User: The target is a Pseudomonadota protein containing a type I restriction modification DNA specificity domain.

Its sequence: MQEKAKEPEIRFAGFTGAWEQRELGEISEIKTGPFGSSLHASDYVADGVPIITTEHFKFGSIEKNKYLIPMVSDTDHSRLIAYSLKTGDIVFSRVGSVDINALVEPESDGWLFSGRVLRVRSSEKYDSGFLHNLLETDDVRNDIRNRAVGQTMPSINTQILSATELTIPSSKREQQRIGNFFKG

The starting 66-residue minibinder: MTPTEEFEEKLEKLKEKYPDFVGITVDFGDKGKYFTIDANLGEDTDKEASKELFDIFISFMKKLAQ

Structure prediction before any mutation:
Amino acid sequence: MQEKAKEPEIRFAGFTGAWEQRELGEISEIKTGPFGSSLHASDYVADGVPIITTEHFKFGSIEKNKYLIPMVSDTDHSRLIAYSLKTGDIVFSRVGSVDINALVEPESDGWLFSGRVLRVRSSEKYDSGFLHNLLETDDVRNDIRNRAVGQTMPSINTQILSATELTIPSSKREQQRIGNFFKG
Amino acid sequence: MTPTEEFEEKLEKLKEKYPDFVGITVDFGDKGKYFTIDANLGEDTDKEASKELFDIFISFMKKLAQ
């Protein structure tokens, strides 16, 4: 892996080493939700496990009131367990506002994501809160939009999202220090 | 304009845009090689202001890392 980024001359005290230039796919696993043939609207139940789609993204977070989200039975949840969210995951819309994302918080742990959603799960080497903020910066959002396919209705997939370019501190501690500074 | 001057200019504009933003003080340490930023002044920090500040800061660090 070639690093193109250099050591910043000015930074928070106590940190050394070059910042890394990485593609998102090098630091995370990216997964598309199940296609519609895996689950139909007739399978939804009045009380169960939420399955989110892009309508449930709320300003960098996920809708917290599960009763505003379609829900599946425990049986269907178990069958679709491979599409469950974990705290720290970051979710993107596959179509439309492809540069918009949301951080999975403890309230949404264990919920499912639909086929209109891409789930980014970073390795433990990276701080997910910092990564979420980084993915919301103008430069990164522009990179995602520029890679998207389609002019009227842009779309991305796992391969396109994986190619997103990031410049990040190599140390998780520095990522956390920066993230804590901004409380975001 | 240097990256530091650009960062400071953007920070001043941010403070004008969000006058209730409990501010950020940037202090460049000895010889300008390190800086501290007082993060604890922002107990009532607006989330929009915080995101814009993060964008400004990351842009600055990326220029320093190039």

Where do they meet?

Reply: The target's site joins a loop, including Pro8, Ile10, Arg11 and Phe12, with Trp19 on a strand and helical surfaces around Asn133 and Phe182. The binder faces it mainly with its second strand and second helix. All structures and binding effects here are computed predictions, not measurements.

User: Binder Thr4 grazes target Ile10, binder Phe28 rests on it, and binder Ile58 meets target Trp19, Leu134 and Thr137. Does the T4N+F28L+I58S variant lose affinity?

Reply: Yes, predicted affinity falls sharply, and no reliable binding arrangement emerges. Serine may leave a hydrophobic patch uncovered, though the changes aren't separated.

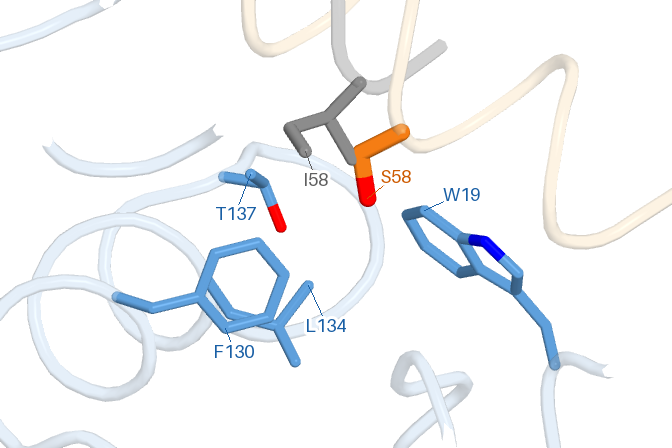
I58S beside target Trp19, Leu134 and Thr137, with the old side chain gray, the new orange and target residues blue. In every panel, a dashed line is a polar contact in that particular model; some don't hold up in repeat predictions, and the text doesn't count them.

User: Binder Lys33 skims the target loop, binder Phe54 contacts target Phe130, Asn133, Leu134, Thr137 and Phe182, and binder Lys62 meets target Thr167. Is K33H+F54E+K62Q an upgrade?

Reply: No, it's a large predicted downgrade, with no convincing placement. Glutamate might be repelled by target Glu136.

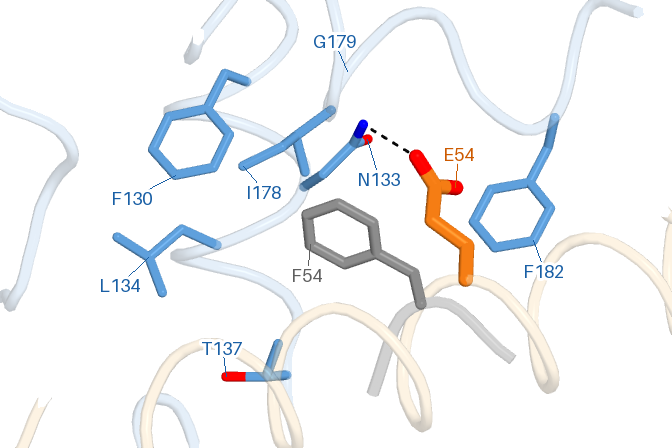
F54E among target Phe130, Asn133, Leu134, Thr137 and Phe182.

User: On the binder's second helix, Ser50 brushes target Phe182, Met61 lies against target Pro8 and Trp19, and Ala65 grazes that pair. What does S50L+M61Y+A65D do to the interaction?

Reply: It greatly loosens the modelled interaction, leaving the binder's position uncertain. Extra bulk and charge may suit that nonpolar pair poorly.

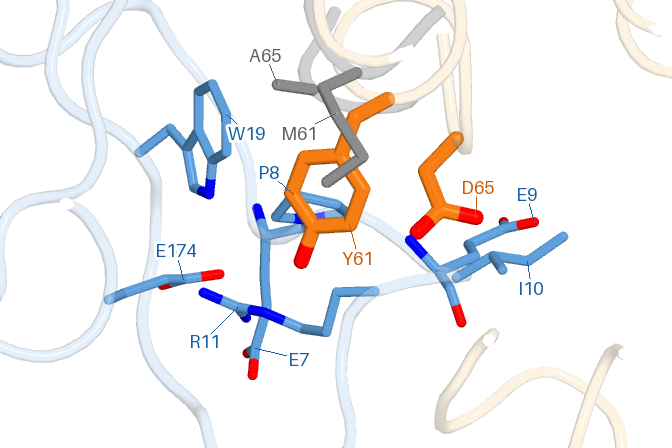
M61Y+A65D laid onto the earlier design's pose, near target Pro8 and Trp19.

User: Does S50I alone, replacing the serine that brushes target Phe182, compromise binding?

Reply: No, it's a predicted improvement and becomes the current lead. Isoleucine settles against the ring, probably offering hydrophobic surface that serine lacks. Binder Tyr34, Leu41 and Phe60 also gain contacts with target Ala13, Phe181 and Ile10, respectively.

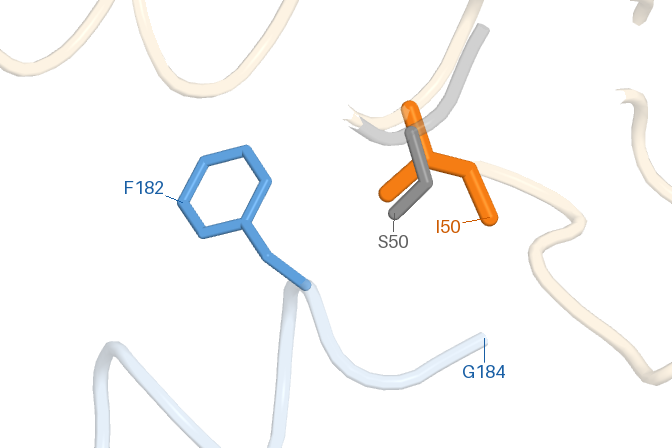
S50I beside target Phe182 and Gly184.

User: Binder Leu64, late in that helix, touches target Pro8 and Ile10. Is the L64I variant a better binder than the current lead?

Reply: No, it's predicted to be poorer. Isoleucine keeps no consistent contact, and binder Ala65 and Gln66 lose backbone hydrogen bonds to target Lys6. Branching nearer the backbone may unsettle the helix end.

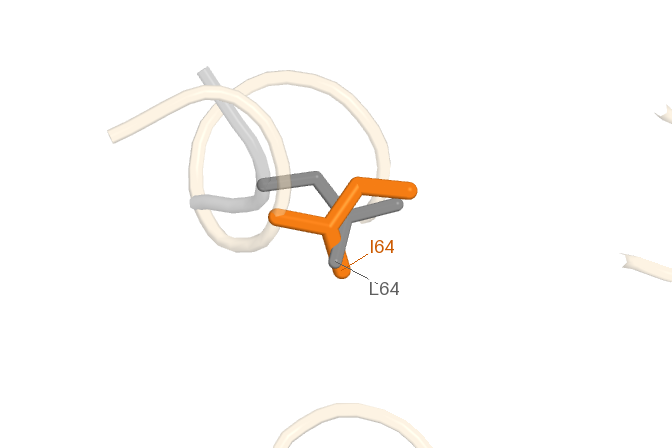
L64I with the old binder laid onto the new pose and no target residue close enough to draw.

User: Binder Phe35, on the second strand, touches target Ile10 and Arg11, bonding to the latter's backbone. Binder Ala39 grazes target Phe181, and binder Ala65 shares a backbone hydrogen bond with target Lys6. Does F35R+A39M+A65V compromise recognition?

Reply: No, predicted recognition improves greatly, making this the current lead. Binder Arg35 forms backbone hydrogen bonds with target Glu9 and Arg11, and binder Ile37 with target Arg11. Binder Met39 reaches target Phe12, Phe181 and Phe182, while binder Val65 covers target Lys6, Pro8 and Trp19. Longer strand pairing and fuller hydrophobic packing may both contribute.

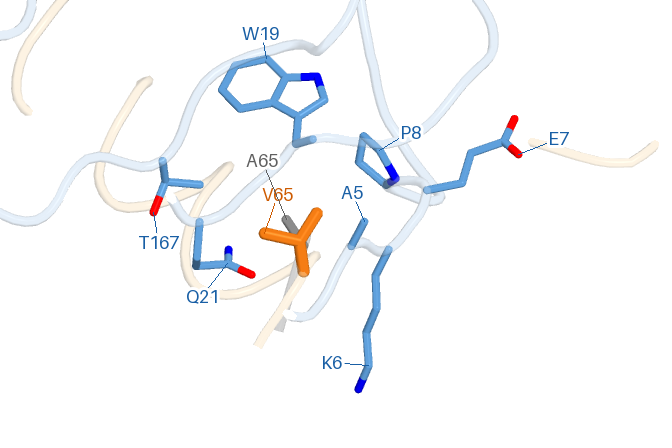
A65V near target Lys6, Pro8 and Trp19.

User: Binder Ile37 lies along target Ile10, Arg11 and Phe12, binder Ile50 meets target Phe182, and binder Phe54 spans the target's helices. Does I37L+I50Y+F54Y lose affinity?

Reply: Yes, the predicted loss is large. Binder Tyr50 adds target Gly184, and binder Tyr54 hydrogen-bonds to target Phe130's backbone but loses target Ile178. Binder Leu37 loses target Ile10 and Phe12, so poorer packing may outweigh the additions.

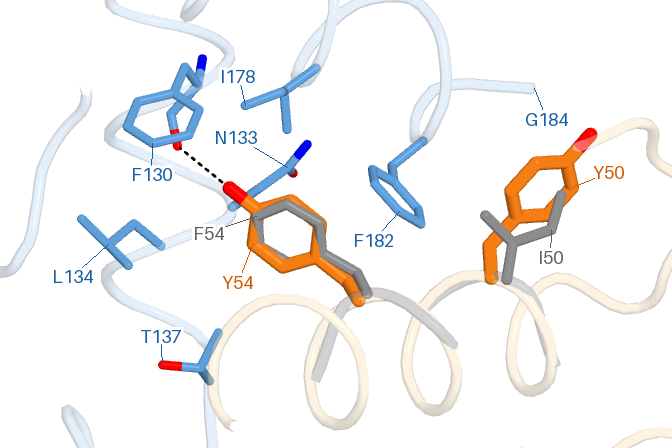
I50Y+F54Y near target Phe130, Ile178, Phe182 and Gly184.

User: Binder Asp55 touches target Thr137 and the like-charged Asp138, hydrogen-bonding to the latter's backbone. Is D55N an upgrade?

Reply: No, it's a predicted sideways move, so the current lead stays. Asparagine keeps those contacts without the charge, suggesting the repulsion costs little.

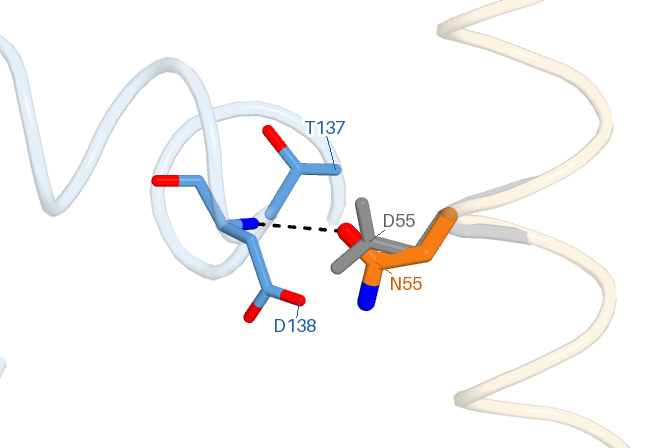
D55N beside target Thr137 and Asp138.

User: Binder Phe28, on the first strand, meets target Ile10, binder Leu41 meets target Phe181, and binder Phe54 sits on the target's helices. What does F28I+L41M+F54Y do to the interaction?

Reply: It loosens the predicted interaction. Methionine retains target Phe181, but isoleucine has no lasting contact, and tyrosine loses target Ile178 while bonding to target Leu134's backbone. Either packing loss could matter.

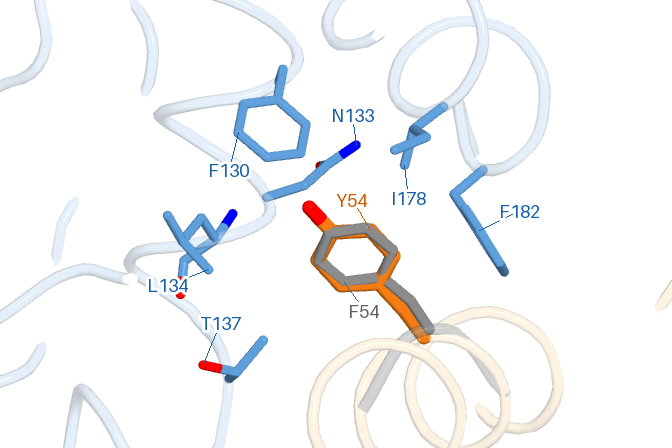
F54Y among target Phe130, Leu134, Ile178 and Phe182.

User: Binder Leu41, Ile50 and Asp55 contact target Phe181, Phe182 and Asp138, respectively. Does L41F+I50M+D55P compromise binding?

Reply: Yes, predicted binding suffers. Both target rings stay covered, but proline touches only target Thr137, giving up the hydrogen bond to target Asp138. It may also distort the binder's helix.

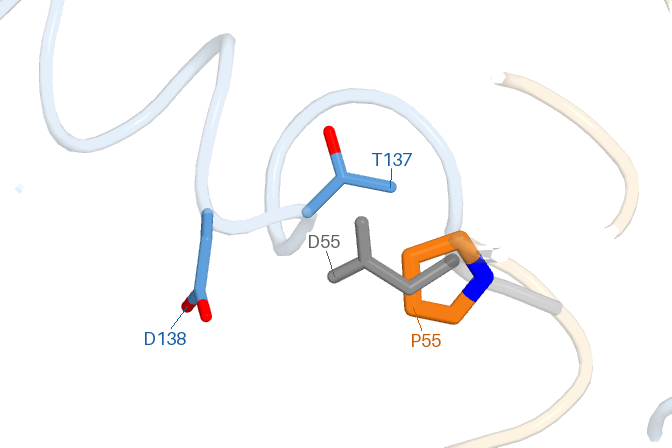
D55P beside target Thr137 and Asp138.

User: Binder Thr4, in the first helix, scarcely reaches target Ile10. Does T4L compromise recognition?

Reply: No, predicted recognition is unaffected, and the change isn't kept. Leucine rests against target Ile10, apparently adding little where other binder residues already gather.

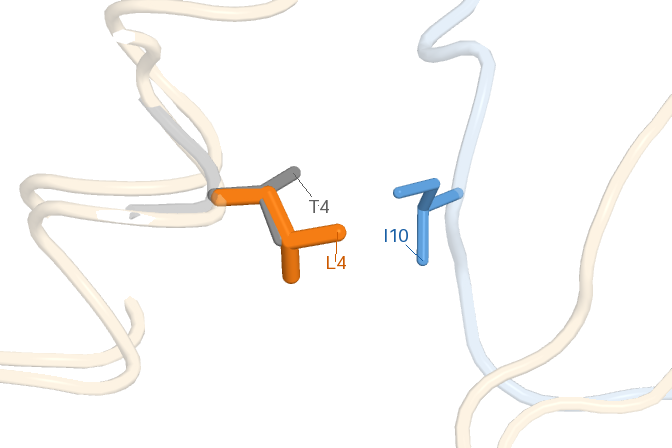
T4L beside target Ile10.

User: Binder Leu41 and Phe54 touch the target's helices, and binder Met61 contacts target Pro8, Arg11 and Trp19. Is the L41M+F54Y+M61V variant a better binder?

Reply: No, it's predicted to be far poorer, with no dependable arrangement. The first two changes also appear in a milder loss, which hints, without proof, that valine is too short or too branched here.

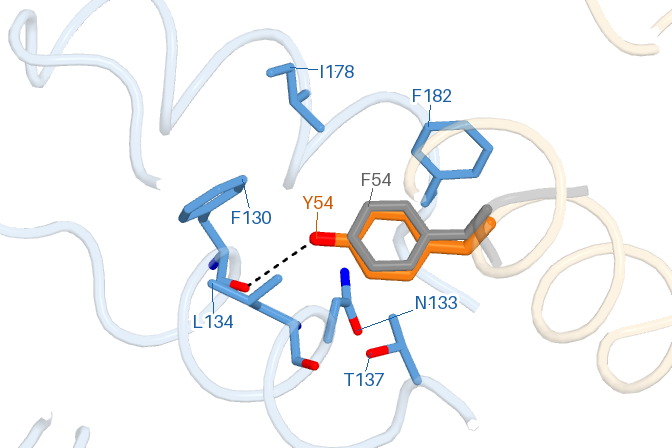
F54Y near target Asn133, Leu134, Thr137 and Phe182.

User: Binder Tyr34 skims the target loop, binder Ile50 touches target Phe182, and binder Phe57 nestles among target Phe12, Ile178 and Phe182. Does Y34S+I50V+F57M lose affinity?

Reply: Yes, computed affinity drops steeply, and the binder's placement is unresolved. Smaller side chains may underfill the aromatic cluster, though no single change can be blamed.

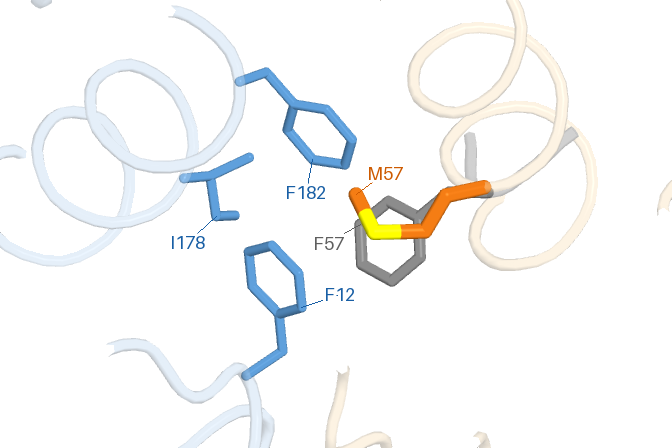
F57M among target Phe12, Ile178 and Phe182.

User: Binder Ile37 lines the target loop, binder Lys62 touches target Thr167 and forms a salt bridge with target Asp139, and binder Val65 covers target Lys6, Pro8 and Trp19. Is I37V+K62R+V65A an upgrade?

Reply: No, it's a large predicted downgrade. Arginine preserves lysine's contacts, but binder Val37 loses target Ile10 and binder Ala65 keeps only target Trp19. The trimmed hydrophobic side chains are the likelier cause.

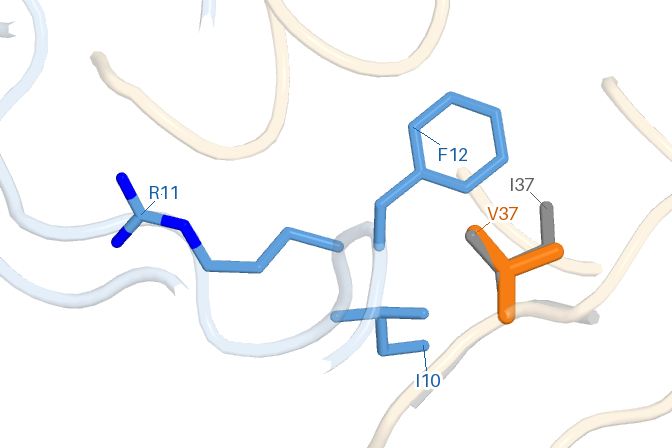
I37V beside target Ile10, Arg11 and Phe12.

User: Binder Asn40, on the second strand, only brushes target Phe181. What does N40S do to the interaction?

Reply: Nothing notable; the predicted interaction holds, and the current lead stays. Serine is just as peripheral, which probably explains it.

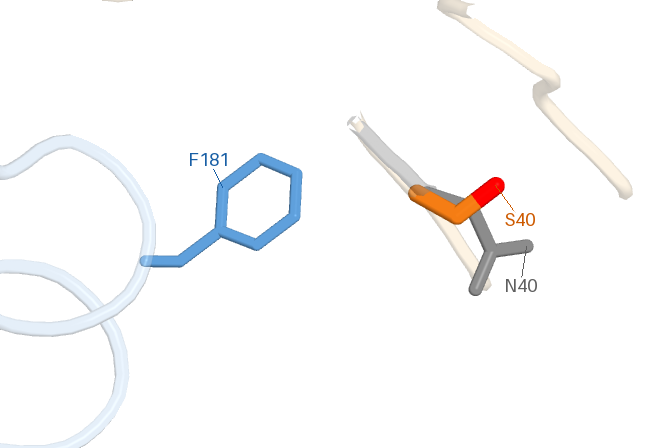
N40S near target Phe181.

User: Binder Thr4 grazes target Ile10, binder Arg35 pairs with the backbone of target Glu9 and Arg11, and binder Phe54 spans the target's helices. Does T4E+R35D+F54Y compromise binding?

Reply: Yes, predicted binding weakens. Glutamate contacts target Ile10, but aspartate loses the backbone pairing, perhaps repelled by target Glu9. Tyrosine again gives up target Ile178.

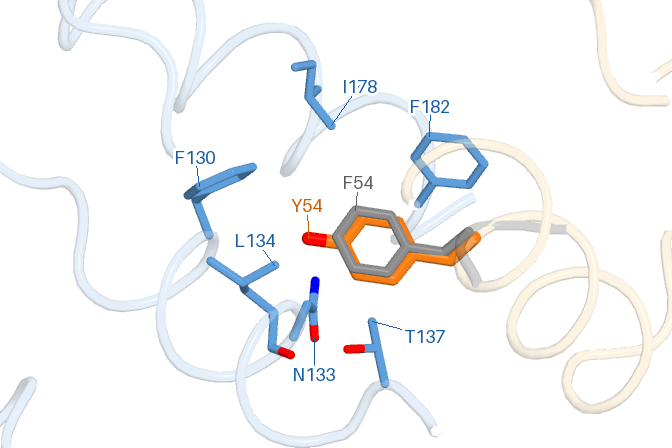
F54Y beside target Leu134, Ile178 and Phe182.

User: Binder Asn40 brushes target Phe181, binder Ile50 meets target Phe182, and binder Phe54 has broad contacts, including target Phe130, Leu134 and Ile178. Does N40S+I50L+F54R compromise recognition?

Reply: No, predicted recognition improves, and this becomes the current lead. Serine and leucine keep their predecessors' contacts. Binder Arg54 sheds much of the packing but retains target Phe182, hydrogen-bonds to target Asn133 and forms a salt bridge with target Glu136. These polar partners plausibly explain the gain, although no variant isolates F54R.

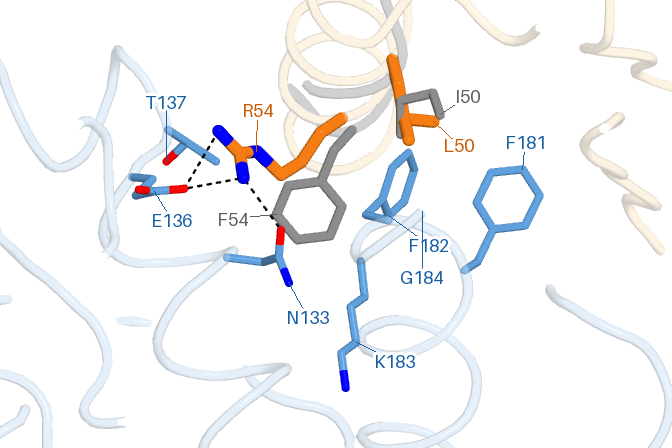
I50L+F54R near target Asn133, Glu136 and Phe182.

User: Binder Phe60, on the second helix, leans on target Ile10. Is the F60L variant a better binder?

Reply: No, it's predicted to be poorer. Leucine still touches target Ile10, and binder Pro3 gains target Glu9 and Ile10. However, binder Leu64 trades target Ile10 for Lys6, and binder Met39 and Asp55 lose packing against target Phe182 and Asp138, respectively. The ring may help keep the binder seated.

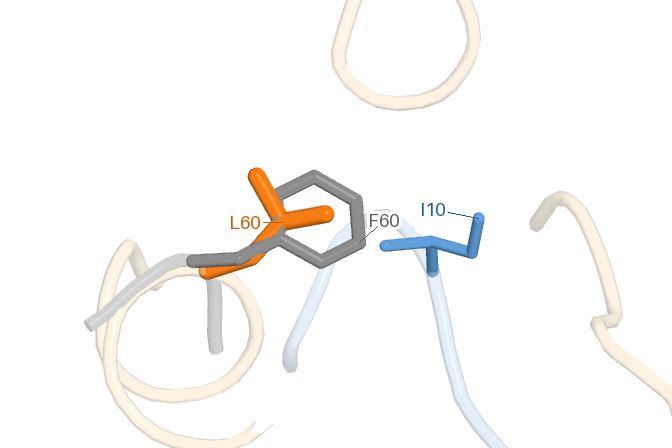
F60L beside target Ile10.

User: Which design comes out best overall?

Reply: The one carrying F35R+A39M+N40S+S50L+F54R+A65V, which has a confidently modelled interface and is predicted to bind far better than the start.

Its sequence: MTPTEEFEEKLEKLKEKYPDFVGITVDFGDKGKYRTIDMSLGEDTDKEALKELRDIFISFMKKLVQ

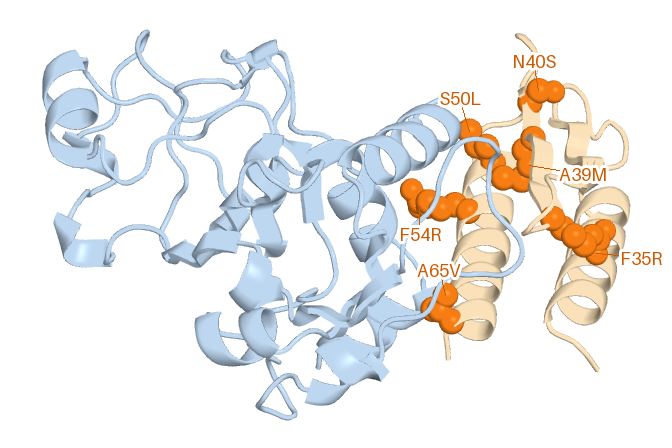
The final complex, with the target pale blue, the binder pale orange and side chains that differ from the start as orange spheres.

User: What does this target want from a binder?

Reply: The predictions favor a strand that pairs with the target loop through the backbone of binder Arg35 and Ile37, surrounded by hydrophobic packing. Binder Phe28, Ile37, Phe60 and Leu64 enclose target Ile10. Binder Met39, Leu41, Leu53, Phe57 and leucine or isoleucine at position 50 cover the cluster of target Phe12, Phe181 and Phe182. Binder Met61 and Val65 cover target Pro8 and Trp19, and binder Ile58 meets target Leu134.

At the acidic edge, they favor long, positive side chains, with binder Arg54 facing target Glu136 and binder Lys62 facing target Asp139. Binder positions 4, 40 and 55 tolerate the single changes tried.

The clearest changes to avoid are L64I and F60L, each predicted to weaken binding on its own. With less certainty, because they come bundled with other changes, the predictions also disfavor smaller side chains at the binder's hydrophobic contacts, acidic residues at 35, 54 or 65, tyrosine at 54 and proline at 55.